# Mutating a minibinder against a bacterial DUF507 domain-containing protein

Target sequence: MRLSKHKIEYLSDRILKLIQNHGQIHILANEDLLVRAVDDAVMENMRAEDEIDAEVEGLISQNVDEIRAMDMDMGALRSKMKREIARKRNFTL

Starting binder: MTRAEEKEKEHDMLVFRALFKGVIRELQLWIDGSPKGAKLWRERKALKAHLKAVLKDHEKKLRAFQKMINN

Here is the predicted structure of the unmutated complex.
């Protein structure tokens, strides 16, 4: 399932709080680094998912005649293709 | 907890793991760009070790939750 912007922001905040509340290590001079690393990881996750979606749509576009001939449910096809491509890329949907 | 709620929680834990691995990967890139042995390099290495421990704990909880909802 594709994550909403709100849920990603929520999970990112949870990650930051979990790291900051770990009782074993004080993260003094690295707080800005940690915030930036979380932001970059979220941005990369969103970018990687967009790339997967673009690949799905490109494959559908290249095979339109075959797909129409098979009278397929397009929503189910897109979902199946996305899951397969994500799995090959080791991407968590 | 309903079946739907169990699956949503499992998915949240899976996404959390994926994003957290991404954070560790970004930190590793910054370590690789730092002079080895410098104060900043050592601090980033220590932070990475801490994050890996947090990730390991999360993965333990995820496996336990997955066993619970699949029984």
């Amino acid at each position: 399932m594709r994550l909403s912007k709100h849920k990603i922001e929520y999970l990112s905040d949870r990650i930051l709080k979990l790291i900051q509340n770990h009782g074993q290590i004080h993260i003094l001079a690295n707080e800005d680094l940690l915030v930036r690393a979380v932001d970059d990881a979220v941005m990369e996750n969103m970018r990687a998912e967009d790339e997967i979606d673009a690949e799905v749509e490109g494959l559908i576009s290249q095979n339109v005649d075959e797909i129409r001939a098979m009278d397929m449910d397009m929503g189910a096809l897109r979902s199946k293709m996305k899951r397969e491509i994500a799995r090959k890329r080791n991407f968590t949907l | 907890m309903t079946r739907a709620e169990e699956k949503e929680k499992e998915h949240d834990m899976l996404v959390f793991r994926a994003l957290f691995k991404g954070v560790i990967r970004e930190l590793q890139l910054w370590i690789d760009g730092s002079p080895k042995g410098a104060k900043l390099w050592r601090e980033r290495k220590a932070l990475k070790a801490h994050l890996k421990a947090v990730l390991k704990d999360h993965e333990k909880k995820l496996r336990a939750f997955q066993k619970m909802i699949n029984n």

All structures and binding outcomes here come from computation, and none has been measured.

## L47P

Provided L47P is present, the binder's hold on the target is predicted to loosen. In the starting binder, our working design, Leu47 of helix 2 rests against target Ile27. The mutant has no reliable placement, possibly because proline disrupts the helix.

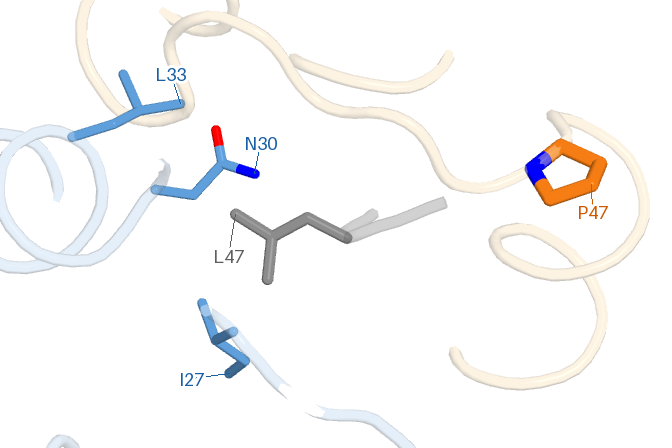
L47P overlaid on the earlier pose, with the old side chain gray, the new one orange, and target Ile27, Asn30 and Leu33 blue. These views use one predicted model apiece and draw its polar contacts as dashes; the text goes by what most predictions agree on, which may be fewer bonds.

## L51V

L51V is expected to weaken the complex. Binder Leu51, on helix 2, meets target Ile19. The shorter valine may fill that space poorly, although the mutant's geometry is uncertain.

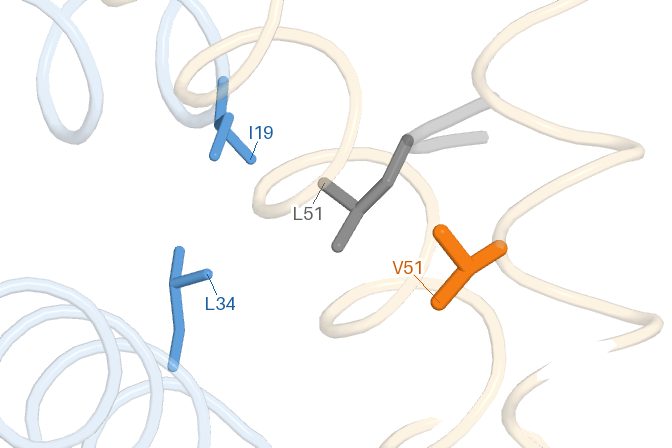
L51V overlaid on the earlier pose, beside target Ile19 and Leu34.

## F16S

Assessed for target binding, F16S is modelled as roughly matching the working design, which keeps Phe16. This helix 1 residue lies against target Arg14, Ile15 and Leu18, whereas serine only grazes Leu11 and Ile15.

Binder Asp12 and Phe20 pick up target Leu11 and Leu18, respectively, while binder His50 loses its hydrogen bond to target His22. These gains and losses may cancel.

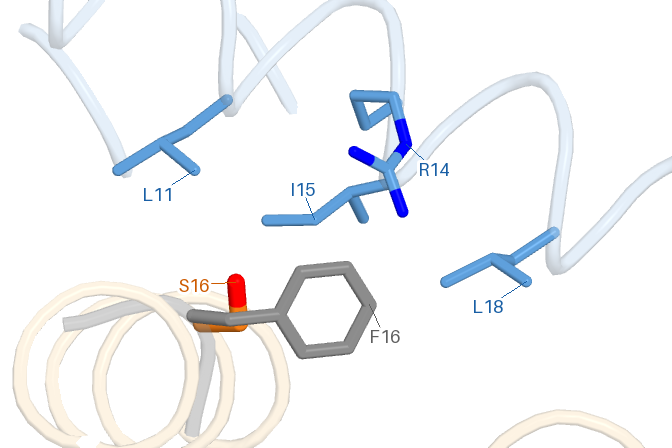
F16S with target Leu11, Arg14, Ile15 and Leu18.

## F16Q

As a variant of the working design, F16Q is a weaker predicted binder. No dependable arrangement emerges for the complex. Since serine is tolerated, losing the ring is an insufficient explanation; glutamine may push its polar amide into the largely hydrophobic patch around target Ile15.

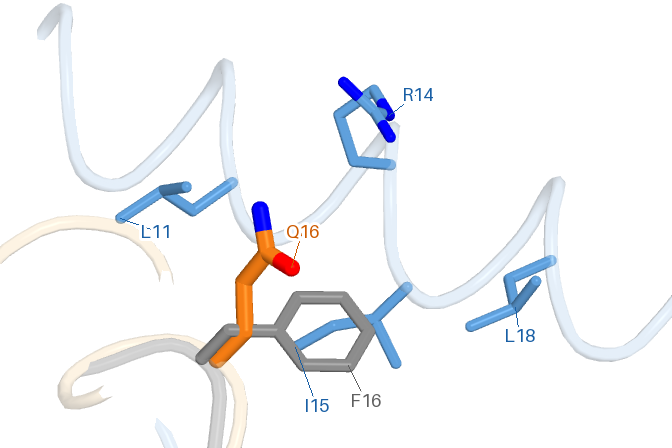
F16Q overlaid on the earlier pose, near target Leu11, Arg14, Ile15 and Leu18.

## A18G

If you make A18G, computed binding stays about level. Binder Ala18 only brushes target Thr92, and glycine makes no lasting contact, so there seems little to lose. Alanine stays.

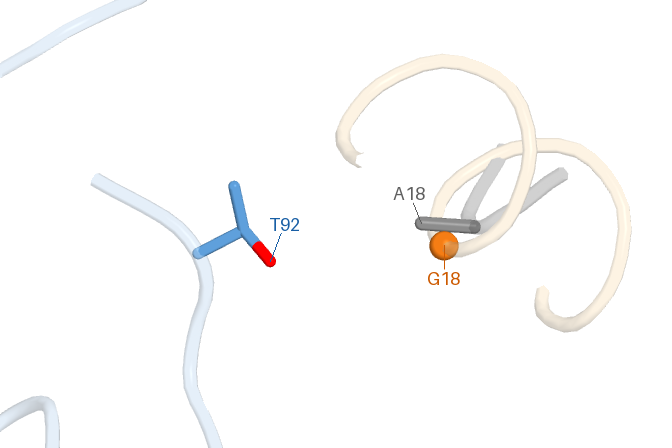
A18G beside target Thr92.

## E8Q

With E8Q present, the binder's grip is predicted to slacken. Glu8, on helix 1, forms a salt bridge with target Lys7. Glutamine is similar in size but neutral, suggesting that the charge matters, though the mutant's contacts are unresolved.

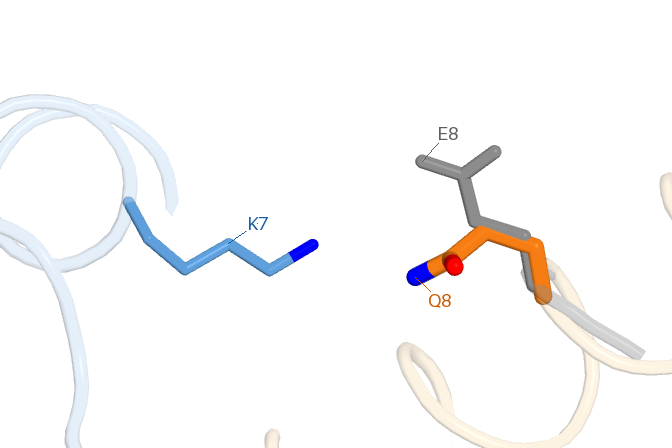
E8Q beside target Lys7.

## H11W

Expect a weaker complex from H11W. Binder His11 nestles against target Leu93 and hydrogen-bonds to its backbone. The mutant cannot be placed with confidence; tryptophan may be too bulky to preserve that fit against the loop.

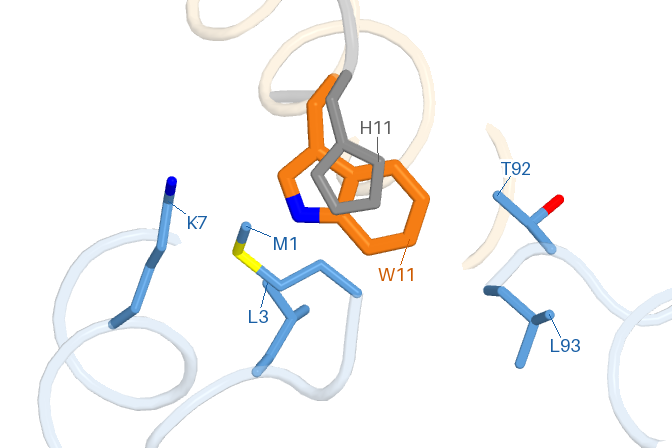
H11W overlaid on the earlier pose, with target Met1, Leu3, Lys7, Thr92 and Leu93.

## F16M

The F16M mutant is computed to bind more strongly than the working design. Methionine keeps the contacts with target Arg14 and Ile15 and trades Leu18 for Leu11. Binder Phe20 now reaches target Leu18, and binder Asp12 settles against target Lys7 and Leu11, although His50 loses its hydrogen bond to target His22.

Serine produces similar shifts without a gain, so the benefit plausibly comes from a flexible, nonpolar chain that also fills the patch. F16M joins the working design.

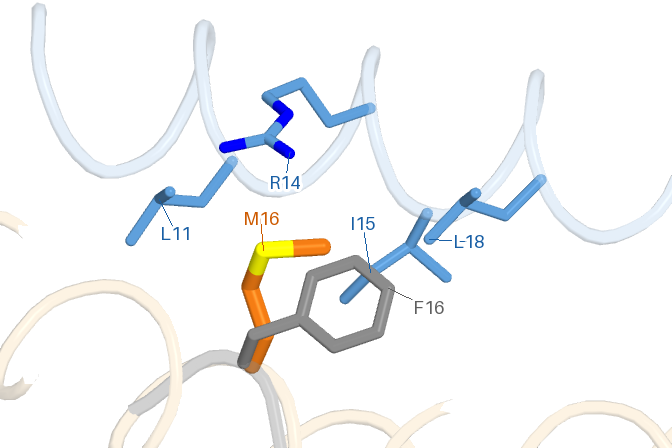
F16M among target Leu11, Arg14, Ile15 and Leu18.

## L19M

Built on the new working design, L19M is predicted to be about equally effective. Binder Leu19 touches target Ile15, Val42 and Asn45; methionine touches Leu11, Ser12 and Ile15. One set of contacts apparently substitutes for the other, and leucine stays.

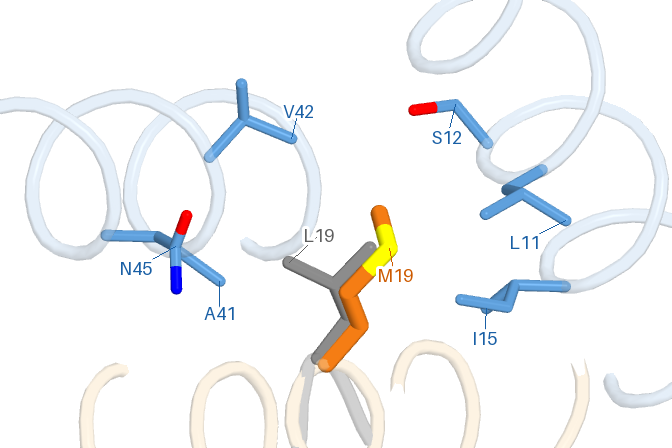
L19M with target Leu11, Ser12, Ile15, Ala41, Val42 and Asn45.

## R44K

If you introduce R44K, modelled binding hardly moves. Arginine and lysine are both long and positively charged, and both lean from helix 2 onto target Leu33. The mutation is not kept.

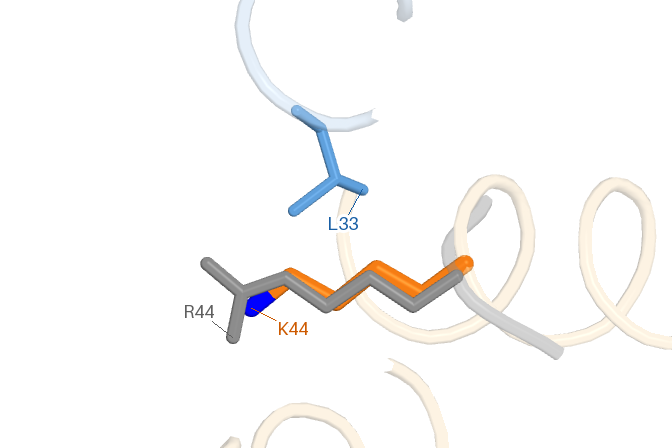
R44K beside target Leu33.

## D12V

Once D12V is present, the predicted hold loosens sharply. Binder Asp12 forms a salt bridge with target Lys7 and also touches Leu11. Valine leaves the complex poorly defined and cannot pair with lysine. Together with E8Q, this suggests that target Lys7 needs both acidic partners.

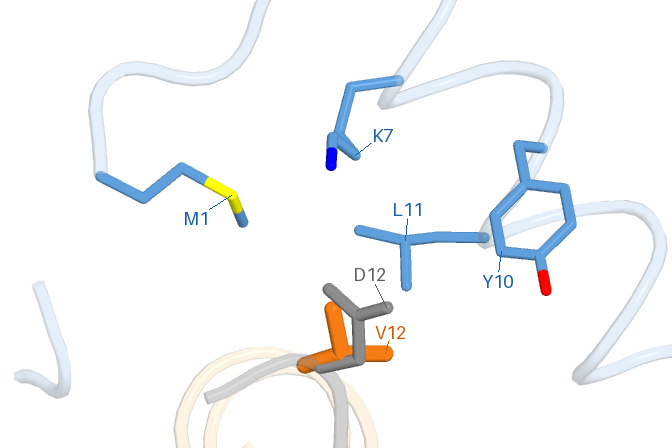
D12V with target Met1, Lys7, Tyr10 and Leu11.

## F20M

F20M is expected to leave the complex about as stable. Binder Phe20 spans target Ile15, Leu18 and Ile19, of which methionine retains only Ile15. Binder Glu26 also loses target Ala41, but new packing between binder His50 and target Ile19 may compensate. Phe20 stays.

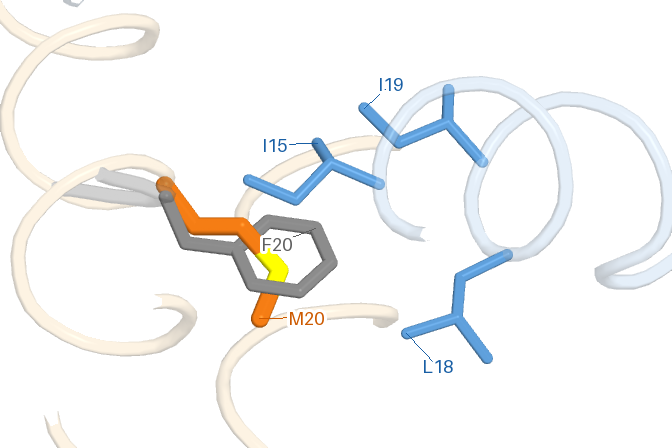
F20M facing target Ile15, Leu18 and Ile19.

## M16Y

Assessed against the target, M16Y is predicted to bind less strongly than the working design. Tyrosine keeps target Ile15 but gives up Leu11 and Arg14. Binder Asp12, Leu19 and Phe20 each lose packing too, so the rigid, hydroxyl-bearing ring may unsettle its neighbours.

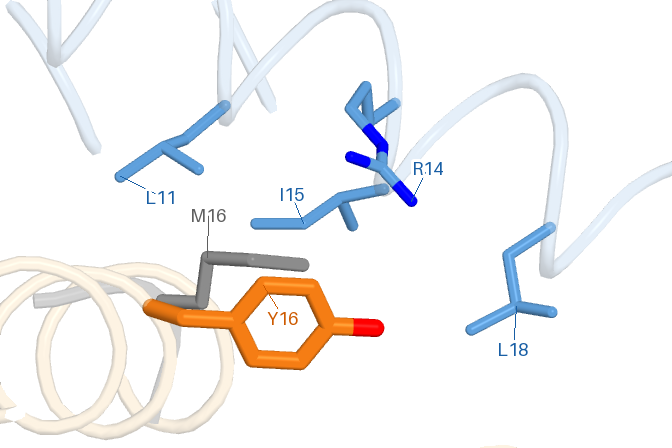
M16Y with target Leu11, Arg14, Ile15 and Leu18.

## L51I

As a variant of the working design, L51I is a stronger predicted binder, and it is carried forward. Both isomers touch target Ile19. Elsewhere, binder Leu27 gains target Ala37 and binder Leu19 loses target Asn45.

These contacts do not clearly explain the gain. Valine shares isoleucine's branching near the backbone yet fares worse, so size and shape may matter together.

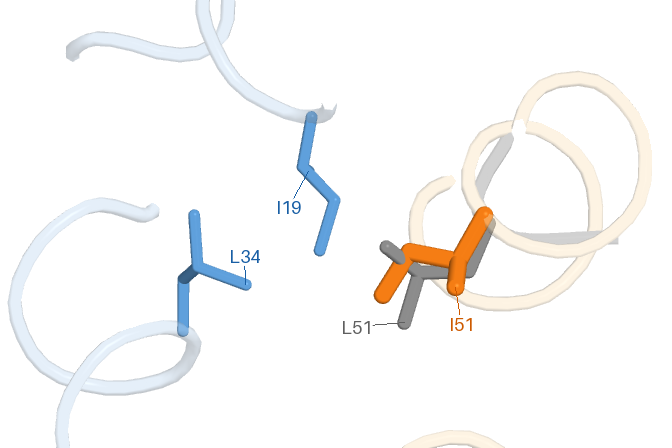
L51I beside target Ile19 and Leu34.

## R44S

If you make R44S, computed binding goes up, and the working design takes the mutation. By now binder Arg44 only skims target Leu33, as does serine. Binder Leu40 gains contact with that leucine while binder Leu27 loses it, and Leu47 parts from target Ile27.

Since lysine makes little difference, a small, uncharged residue may help by letting helix 2 settle differently.

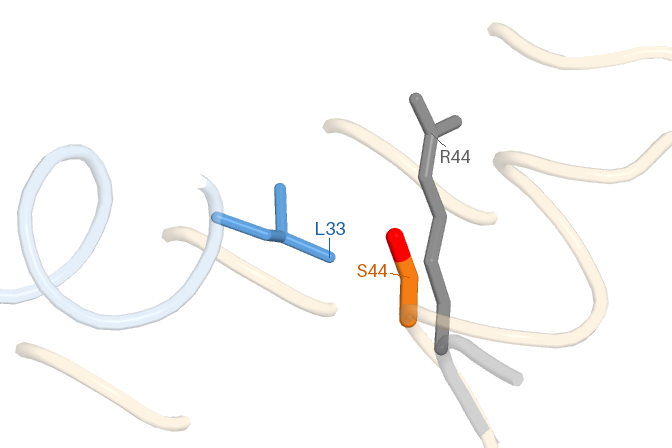
R44S beside target Leu33.

## E43V

With E43V in place, the binder's hold is predicted to become far looser. Glu43, on helix 2, hydrogen-bonds to Asn30 in a target loop. Valine's side chain cannot do so, which may explain the loss, though the mutant's binding mode is unclear.

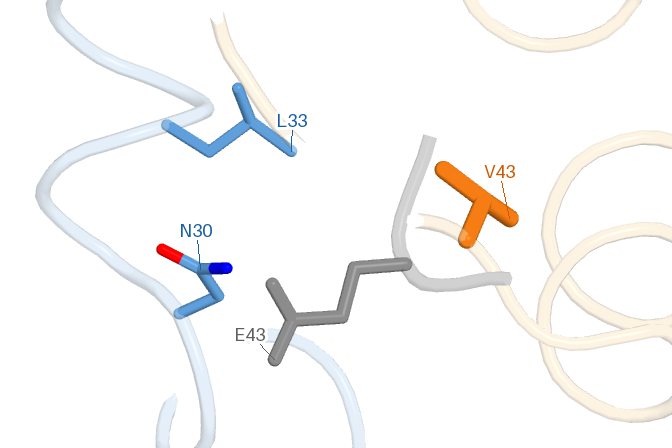
E43V overlaid on the earlier pose, near target Asn30 and Leu33.

## F20L

F20L is expected to leave the strength of the complex essentially unchanged. Leucine keeps target Ile15 and Ile19 but misses Leu18, while binder Leu19 regains target Asn45. As with F20M, a sizeable nonpolar side chain seems sufficient. Phe20 is retained.

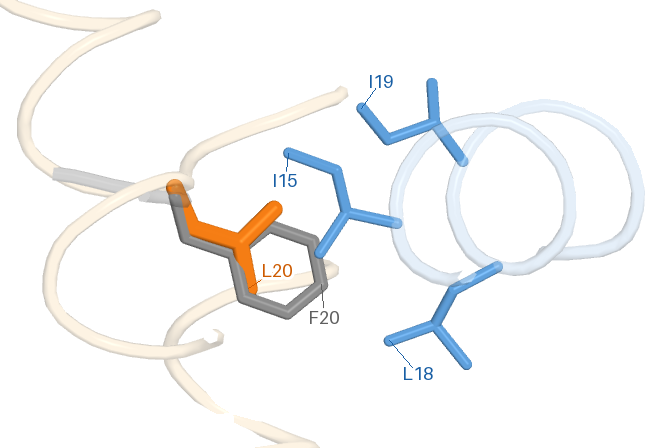
F20L facing target Ile15, Leu18 and Ile19.

## W30R

The W30R mutant is modelled as binding far less strongly than the working design. Binder Trp30 lies against target Arg36, and aromatic rings pair well with arginine. The mutant yields no trustworthy placement, perhaps because it brings like charges together.

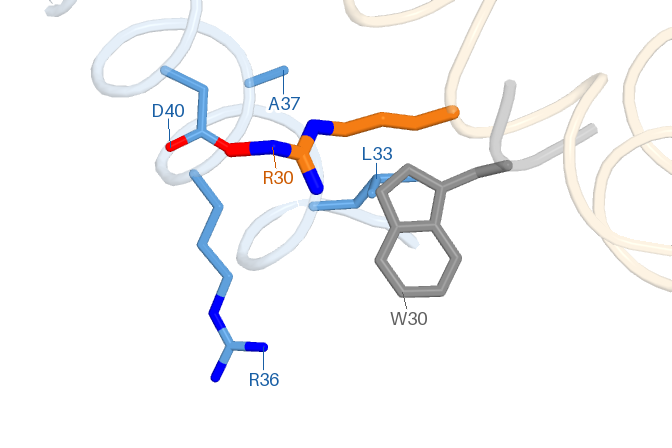
W30R with target Leu33, Arg36, Ala37 and Asp40.

## The final design

The best design carries F16M/R44S/L51I. It is predicted to bind far better than the start, with a confidently modelled interface.

Final binder: MTRAEEKEKEHDMLVMRALFKGVIRELQLWIDGSPKGAKLWRESKALKAHIKAVLKDHEKKLRAFQKMINN

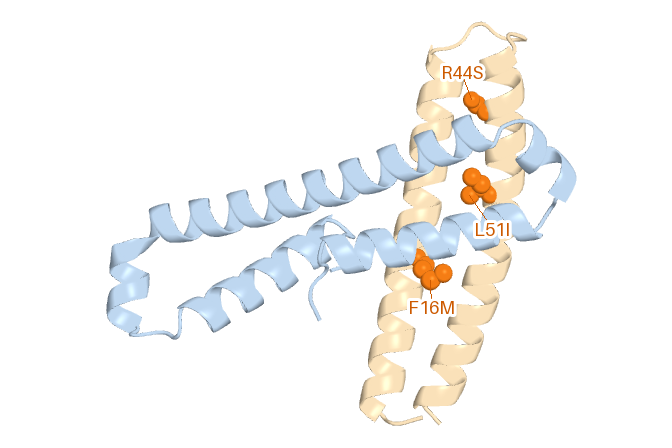
The final complex, with the target pale blue, the binder pale orange and the mutated side chains as orange spheres.

## What this target wants from a binder

The predictions favor a hydrophobic centre. Binder Val15, Met16, Leu19 and Phe20 cover the target surface around Leu11 and Ile15, while binder Ile51 and Val54 meet target Ile19. Binder Val23, Leu27, Leu40 and Leu47 extend this packing along the target helix from Leu33 to Val38. Among the residues tried, methionine is preferred at binder position 16, isoleucine at 51 and serine at 44. Position 19 accepts leucine or methionine, and 20 accepts either of those or phenylalanine.

Around that centre, the predictions favor specific partners: acidic Glu8 and Asp12 for target Lys7, His11 for the backbone of target Leu93, Glu43 for target Asn30, and aromatic Trp30 for target Arg36. They argue most strongly against valine at binder positions 12 or 43 and arginine at 30. They also disfavor glutamine at 8 or 16, tryptophan at 11, tyrosine at 16, proline at 47 and valine at 51.